# Substitutions in a nanobody designed against a DUF3617 family protein

The target is a DUF3617 family protein from Sphingomonadales.

Target sequence: MAAAVAGTLLLAPAAAQSPSMAMLGTLQTGQWDIRYREGSAATRLCVRTGREFIQLKHGGAGACSRFVVEDAPGMVTVQYTCRGNGYGRTSIRRETPALVQIESQGIADGQPFALTAEARRTGACR

Starting nanobody, numbered sequentially rather than by an antibody scheme: EVQLVESGGGLVQAGGSLRLSCVASGIKLGDNARAWYRQPPGNERDWVATILAGLTMYADSVKGRFTVSRDNAKNTLYLQMNSLEPEDTATYYCWDPKRKIWGQGTLVTVSS

A model of the two together, with the target as the first chain:
């Protein structure tokens, strides 16, 4: 599994070129409500790029490496690895620019997880 | 009805090896996450290993000795356990995080 990561010179993000994930850029910015199918408490998220949906279980803390598995106009699937805290695979399907369906599975905090969520834009971020 | 059935446990001498199997019925393993846990006598269940698509991760106590794998044609998850130690004695369970289903478990006893 050792990808030859040769590109750390001068801290440039010279990691393997990733697809753009253009669909995420079509999502409206603002505050989104996230409802989980398994009944967990709903959460709110301020969305600026759409990439905020990738790591719902791991949050945005710390750098995680990402590998795009699928990059289509209606769906993006990303595998990500967070050093020391597991990994995940997240699929985001766009229904409208203000509504997405999210499936994510992996391991976080030493525990396997699987979640399904619907996220809907509800307003401006405060 | 979805079921997970573990097998392959038994008594083995320290230093030995065992391969555990977990056969799924009612669902396909596919690329979904699957995990092995173990419950030592008198203790809580501890995470051992997870496989998701081609990614694997292991608890520190088993790294380098245990390997998780799957065979989608046989709908089976495996745990290869090498260099077994008495501390590996436990009931081993497979876990489906998406459906929140455990198998019934298979006992592994490692003697000195």
């Amino acid at each position: 599994m050792a990808a030859a990561v040769a590109g750390t010179l001068l801290l440039a993000p010279a990691a393997a070129q990733s697809p753009s994930m253009a669909m995420l850029g079509t999502l409206q910015t603002g505050q989104w409500d996230i409802r989980y199918r398994e009944g967990s408490a709903a959460t709110r998220l301020c969305v600026r790029t759409g990439r905020e949906f990738i790591q719902l279980k791991h949050g945005g803390a710390g750098a995680c490496s990402r590998f795009v598995v699928e990059d289509a106009p209606g769906m993006v699937t990303v595998q990500y690895t967070c050093r020391g805290n597991g990994y995940g695979r997240t699929s985001i399907r766009r229904e409208t620019p203000a509504l997405v369906q999210i499936e994510s599975q992996g391991i976080a905090d030493g525990q396997p997880f699987a979640l399904t969520a619907e996220a809907r834009r509800t307003g401006a971020c405060r | 009805e979805v079921q997970l059935v573990e097998s392959g446990g038994g008594l083995v001498q320290a230093g030995g090896s065992l391969r555990l199997s977990c056969v799924a019925s009612g669902i396909k393993l596919g690329d979904n996450a699957r995990a092995w846990y173990r419950q030592p006598p008198g203790n809580e269940r501890d995470w051992v290993a997870t496989i998701l698509a081609g990614l694997t991760m292991y608890a520190d106590s088993v790294k380098g000795r245990f390997t998780v794998s799957r065979d989608n044609a046989k709908n089976t998850l495996y745990l290869q356990m090498n260099s077994l130690e008495p501390e590996d004695t436990a009931t081993y369970y497979c876990w489906d995080p998406k459906r929140k289903i455990w198998g019934q478990g298979t006992l592994v006893t490692v003697s000195s």

All structures and effects described here are computed from models of the binding interface, not measured.

## I51→Y and L55→F

With I51→Y and L55→F in CDR2, the nanobody is predicted to bind more weakly than the starting design, which serves as the baseline. I51 only grazes target Y87, whereas L55 lies against target Q79 and Y87 and forms a backbone hydrogen bond with the latter. Two new rings may crowd this tyrosine, but the mutant cannot be placed reliably, so its contacts are unknown.

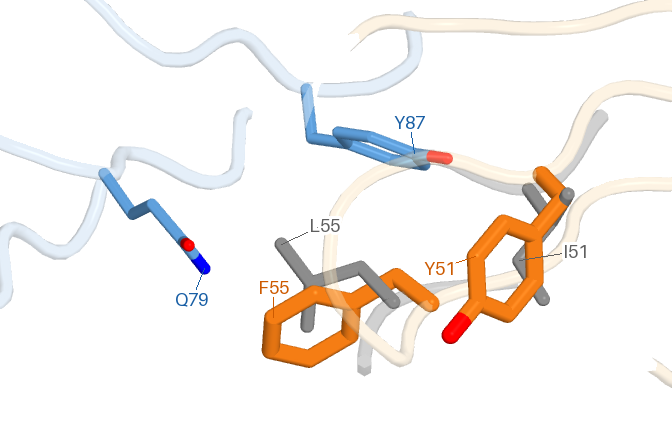
I51→Y and L55→F beside target Q79 and Y87, with old side chains in gray, new ones in orange and target residues in blue. Here and below, any dashes link polar atoms that lie close in one sampled model; some don't hold up in repeat predictions, and the text doesn't count them.

## N32→H and L52→R

Predicted affinity falls when N32→H in CDR1 is paired with L52→R in CDR2. N32 hydrogen-bonds to target Q105, and L52 covers target Y87, G88, R89 and Q105. Arginine could be repelled by the target's R89, although the mutant's position is uncertain and either substitution could be responsible.

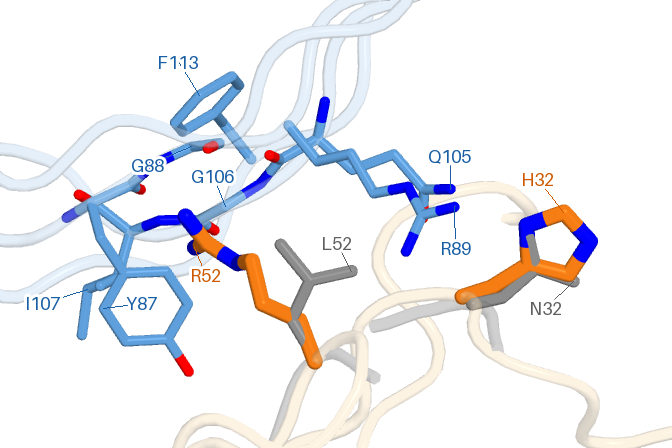
N32→H and L52→R, overlaid on the baseline pose near target Y87, R89 and Q105.

## G54→I and L55→F

The CDR2 mutant carrying G54→I and L55→F is predicted to bind more weakly. G54 has only marginal contact with target M1, so isoleucine may matter more by restricting the loop, while phenylalanine may fit target Q79 and Y87 less well than leucine. No dependable model of the complex tests either idea.

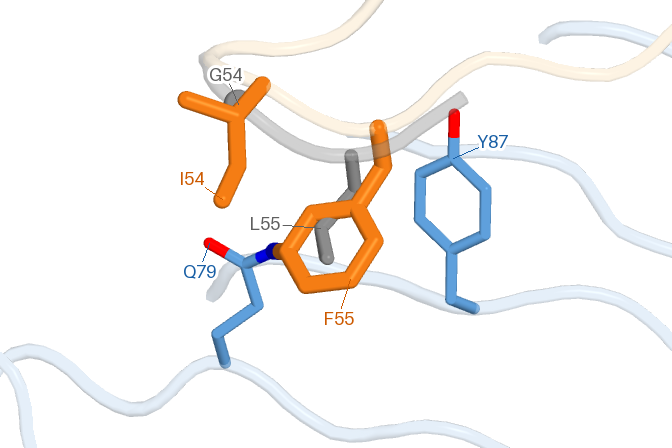
G54→I and L55→F, shown with target Q79 and Y87.

## A33→P and L52→M

Combining A33→P in CDR1 with L52→M lowers predicted affinity. A33 makes a backbone hydrogen bond to target Q105, which proline, rigid and lacking an amide hydrogen, could disrupt. Methionine also replaces a branched side chain beside target Y87 with a more flexible one. The resulting contacts are unresolved.

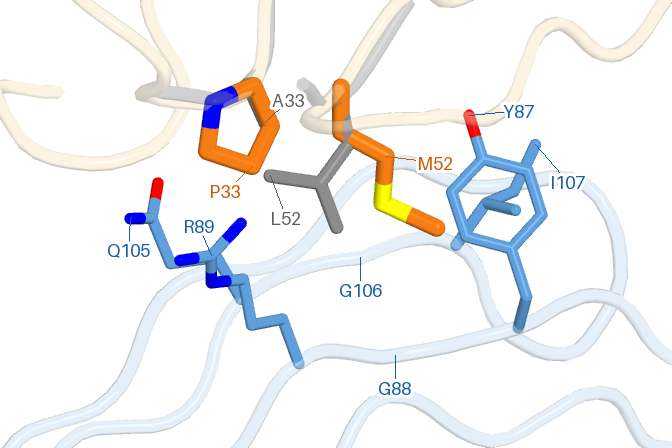
A33→P and L52→M, superimposed on the baseline pose by target Y87, R89 and Q105.

## L52→N and K98→V

Weaker binding is predicted for L52→N together with K98→V in CDR3. Asparagine brings a polar amide to the leucine's site near target Y87, and valine may be too short to reach target A114 as K98 does. Both explanations are tentative because the mutant has no well-defined placement.

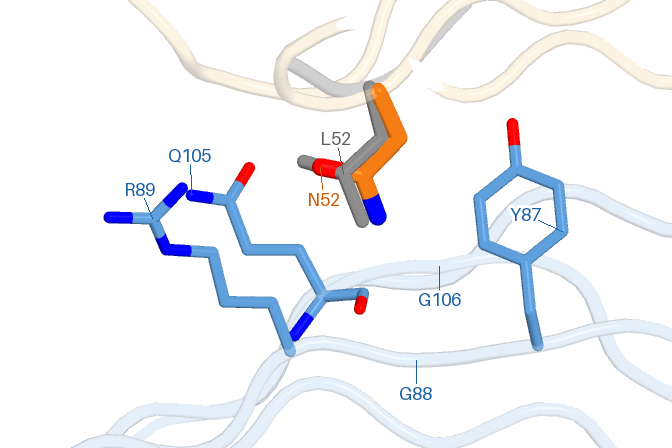
L52→N, overlaid on the baseline pose among target Y87, G88, R89 and Q105.

## I51→T

On its own, I51→T makes predicted affinity fall. Isoleucine's glancing contact with target Y87 does not explain this, and the mutant's binding geometry is uncertain. The hydrophobic side chain may instead support CDR2 from within the nanobody.

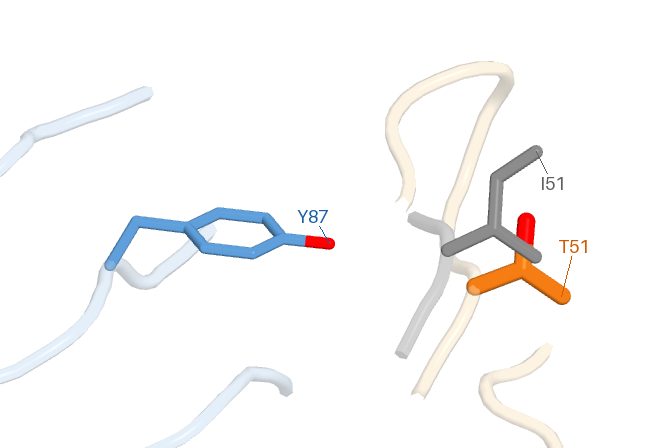
I51→T next to target Y87.

## N32→H and L55→V

A mutant with N32→H and L55→V is predicted to bind more weakly. Histidine may not reproduce the hydrogen bond to target Q105, and valine has less reach toward target Q79 and Y87. The modelled complex is too doubtful to confirm either loss.

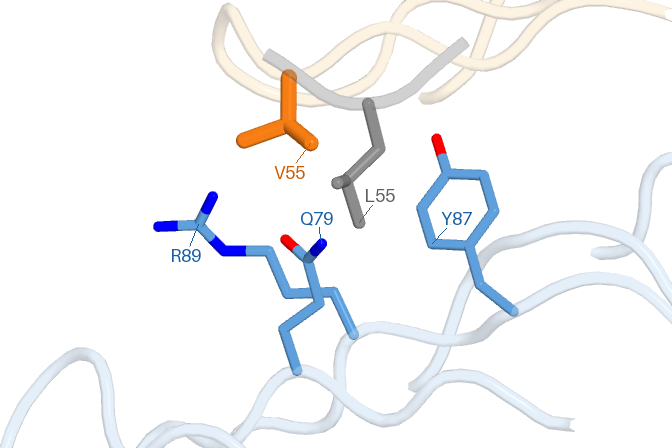
L55→V near target Q79, Y87 and R89.

## L52→S

Predicted affinity drops with the single substitution L52→S. Small, polar serine offers little of the nonpolar surface that leucine lays across target Y87, G88, R89 and Q105. Although the new contacts cannot be assigned, the result suggests that this coverage matters.

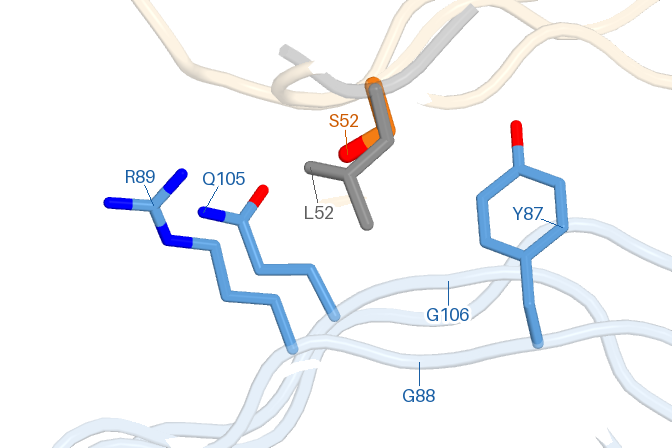
L52→S, superimposed on the baseline pose beside target Y87, G88, R89 and Q105.

## A35→V

The CDR1 substitution A35→V weakens predicted binding. Alanine's methyl group rests against target P112, possibly leaving no room for a branched side chain. A clash remains conjecture, since the mutant's orientation is unclear.

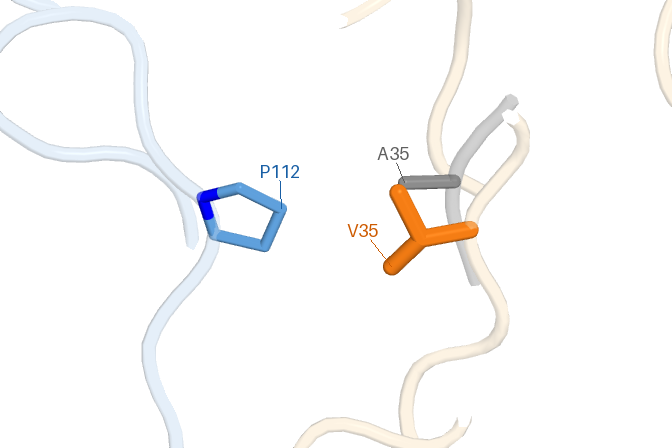
A35→V facing target P112.

## N32→Y and G54→F

When N32→Y accompanies G54→F, predicted affinity falls. The nanobody gives up both the amide that bonds to target Q105 and a flexible glycine at the edge of the interface. Where the two rings settle cannot be determined, and the starting design remains the baseline.

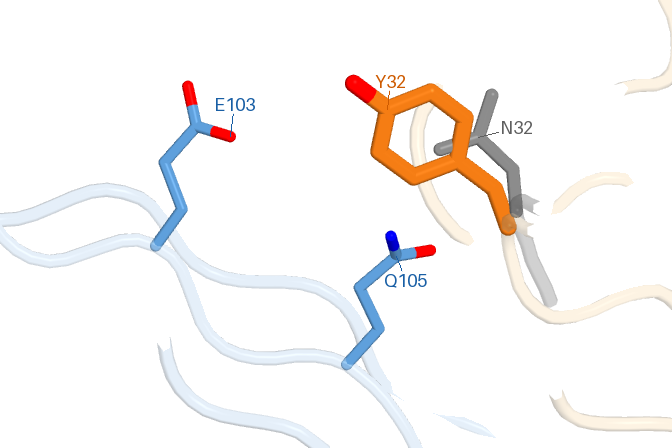
N32→Y, overlaid on the baseline pose near target E103 and Q105.

## D31→N and M57→S

With D31→N in CDR1 and M57→S in CDR2, the nanobody is predicted to bind more tightly. D31 has no stable target contact, while N31 brushes target R89. M57 lies against target G86 and I107, whereas S57 meets target Y87, and nanobody T50 now contacts target I107. The smaller side chain may let CDR2 settle closer, though the two effects are not separated. Both substitutions enter the baseline.

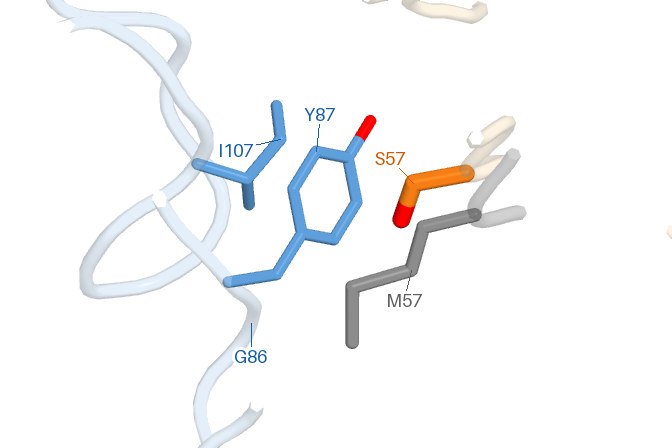
M57→S among target G86, Y87 and I107.

## N32→D and A33→V

Predicted affinity rises with N32→D and A33→V. Both positions keep their hydrogen bonds to target Q105. D32 also rests against that glutamine, and V33 adds contact with target Q105 and G106. Valine plausibly fills space that alanine leaves open, while aspartate preserves asparagine's shape. Neither can be credited alone, and both are carried forward.

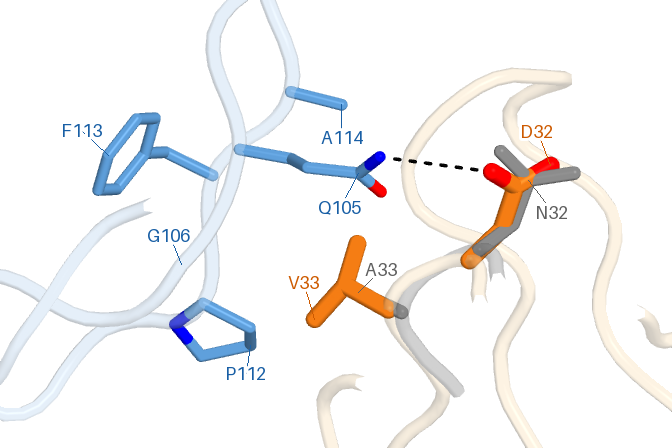
N32→D and A33→V beside target Q105, G106 and P112.

## V33→R and S57→D

The mutant bearing V33→R and S57→D is predicted to bind far more weakly. In the baseline, V33 fits against target Q105 and G106, and S57 against target Y87 and I107. Burying charges at these sites is probably costly, and arginine may also be too long, but no trustworthy arrangement of the complex emerges.

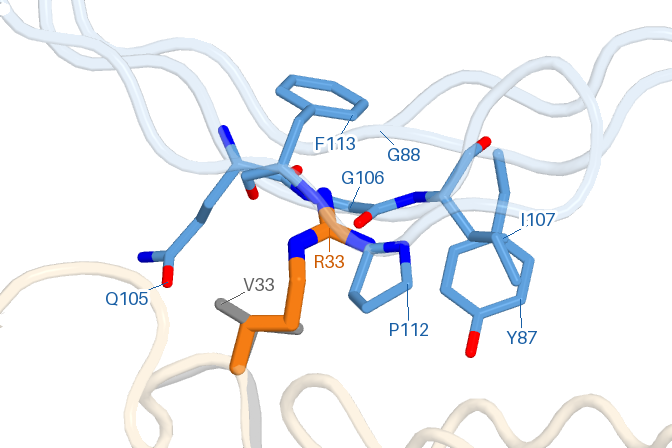
V33→R, superimposed on the baseline pose near target Q105, G106 and I107.

## K98→W

The single CDR3 substitution K98→W raises predicted affinity sharply. Lysine contacts only target A114. Tryptophan keeps that contact, extends over target E103, Q105 and L115, and hydrogen-bonds to Q105. Its broad indole ring, which carries a hydrogen-bond donor, appears well suited to spanning these target strands. Nanobody S57 loses contact with target I107, evidently a lesser cost, and W98 joins the baseline.

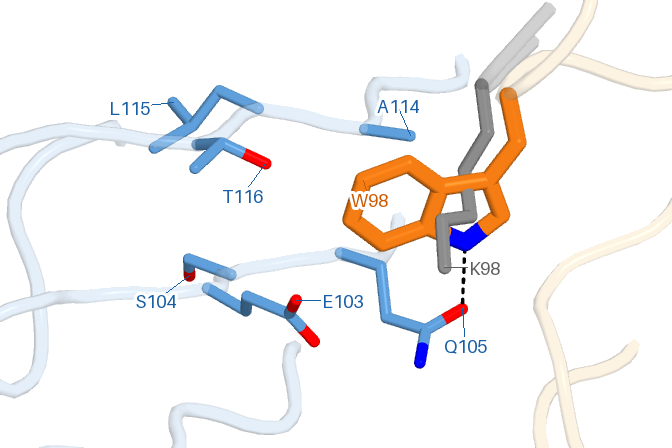
K98→W against target E103, Q105, A114 and L115.

## L52→A

After L52→A, the nanobody is predicted to bind more weakly. Alanine retains contact with target Y87 but no longer reaches G88, R89 or Q105. Nearby, nanobody V33 loses target G106, nanobody L55 loses target Q79, and nanobody T50 loses its backbone hydrogen bond to target Y87.

A new hydrogen bond from framework Y37 to target Q111 and a contact between CDR3 P97 and target P112 do not compensate. As the serine mutant also suggests, leucine's bulk seems to help seat this part of the interface.

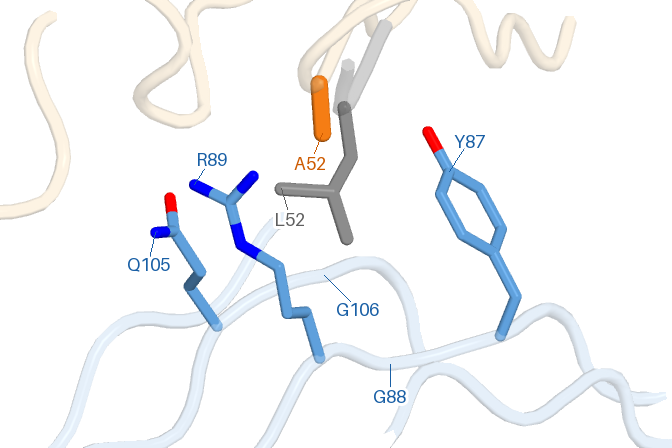
L52→A beside target Y87, G88, R89 and Q105.

## L55→M and W98→K

Pairing L55→M with the reversion W98→K lowers predicted affinity. Methionine preserves leucine's contacts with target Q79 and Y87, including the backbone hydrogen bond. Lysine, however, touches only target A114, and framework W47 loses contact with target G110. Given the effect of K98→W alone, removing tryptophan is the likelier cause.

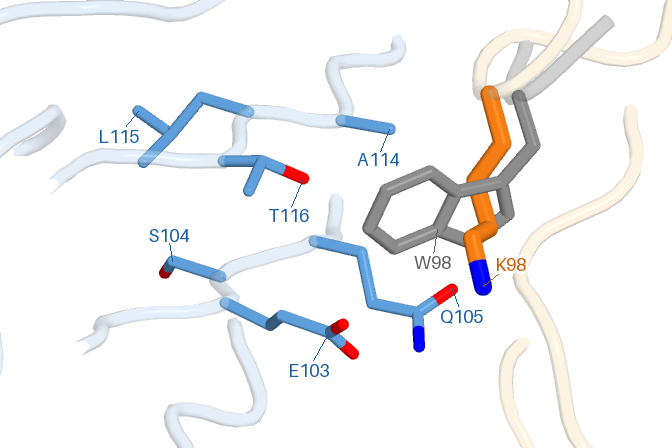
W98→K near target E103, Q105, A114 and L115.

## T50→D and L52→Y

Predicted affinity falls steeply with T50→D and L52→Y in CDR2. T50 makes a backbone hydrogen bond to target Y87 and sits against target I107, a nonpolar neighbor poorly suited to aspartate. Tyrosine may meanwhile overfill the leucine's site. The mutant cannot be positioned with confidence, so both explanations are inferences.

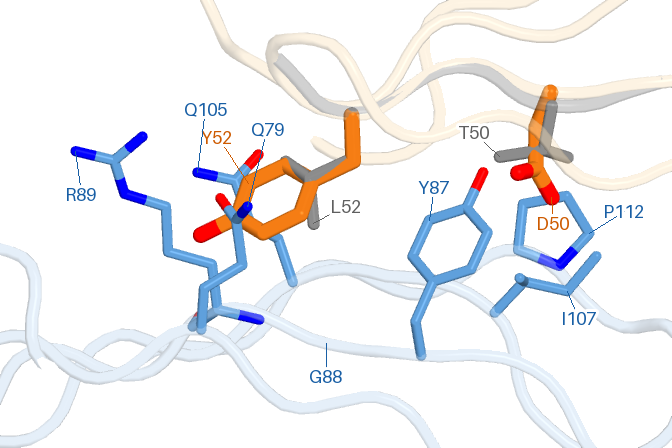
T50→D and L52→Y, overlaid on the baseline pose by target Y87, R89 and I107.

## D32→Y and A53→Y

Together, D32→Y in CDR1 and A53→Y in CDR2 leave predicted affinity essentially unchanged. Y32 loses aspartate's hydrogen bond and only skims target Q105. Y53 rests against target R89, which A53 merely grazes, but nanobody L52 loses its own contact with that arginine. Gains and losses may cancel, and neither substitution is kept.

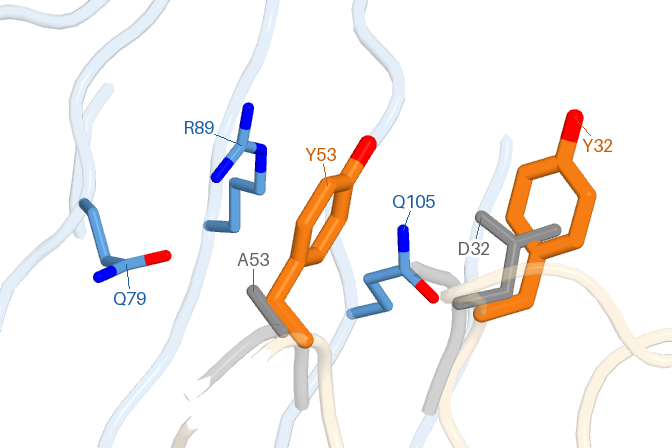
D32→Y and A53→Y with target Q79, R89 and Q105.

## T56→Y and K100→W

The mutant with T56→Y in CDR2 and K100→W in CDR3 is predicted to bind more weakly. Y56, like threonine, hardly reaches target Y87, and W100 loses lysine's faint contact with target A114. Nanobody S57 regains contact with target I107. These small changes do not clearly explain the decline.

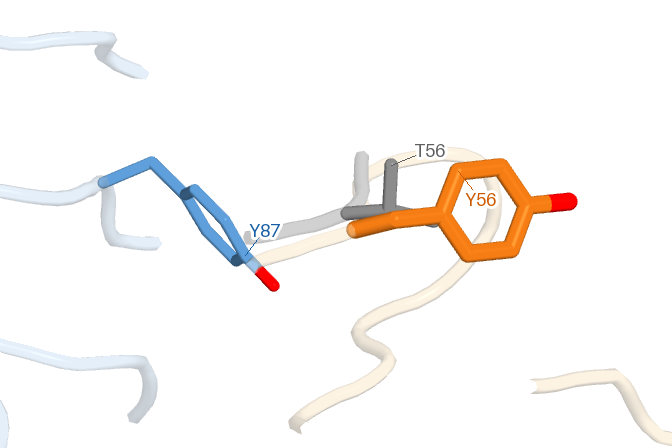
T56→Y next to target Y87.

## D31→N, N32→D, A33→V, M57→S and K98→W together

The best design carries these five substitutions. Its interface is modelled with confidence, and it is predicted to bind far more tightly than the starting nanobody.

Final sequence: EVQLVESGGGLVQAGGSLRLSCVASGIKLGNDVRAWYRQPPGNERDWVATILAGLTSYADSVKGRFTVSRDNAKNTLYLQMNSLEPEDTATYYCWDPWRKIWGQGTLVTVSS

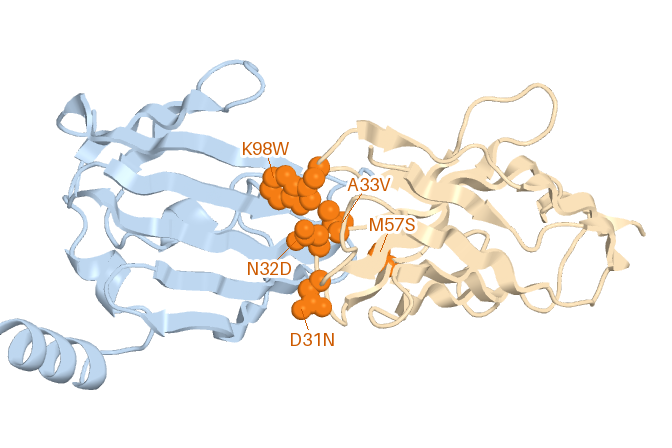
The final complex, with the target in pale blue, the nanobody in pale orange and side chains that differ from the start as orange spheres.

The predictions favor a binder that surrounds target Q105 while covering target Y87 and P112. Tryptophan at nanobody position 98 gives the clearest gain, combining a broad surface with a hydrogen bond. In CDR1, a short hydrogen-bonding aspartate at 32 and a compact, nonpolar valine at 33 are favored as a pair.

Around target Y87, the favored CDR2 has leucine at 52, a medium-sized hydrophobic residue such as leucine at 55, and small, uncharged threonine and serine at 50 and 57. Nanobody I51 is worth retaining despite its slight contact. Target P112 is met by the nanobody's small A35 and its aromatic framework residues Y37 and W47.

The predictions disfavor shrinking nanobody L52 or enlarging A35 to valine. They also caution against charges at 33, 50 and 57, although that evidence comes from paired substitutions with uncertain structures. Aromatic bulk is no general remedy: apart from K98→W, no mutant that adds an aromatic ring improves predicted affinity.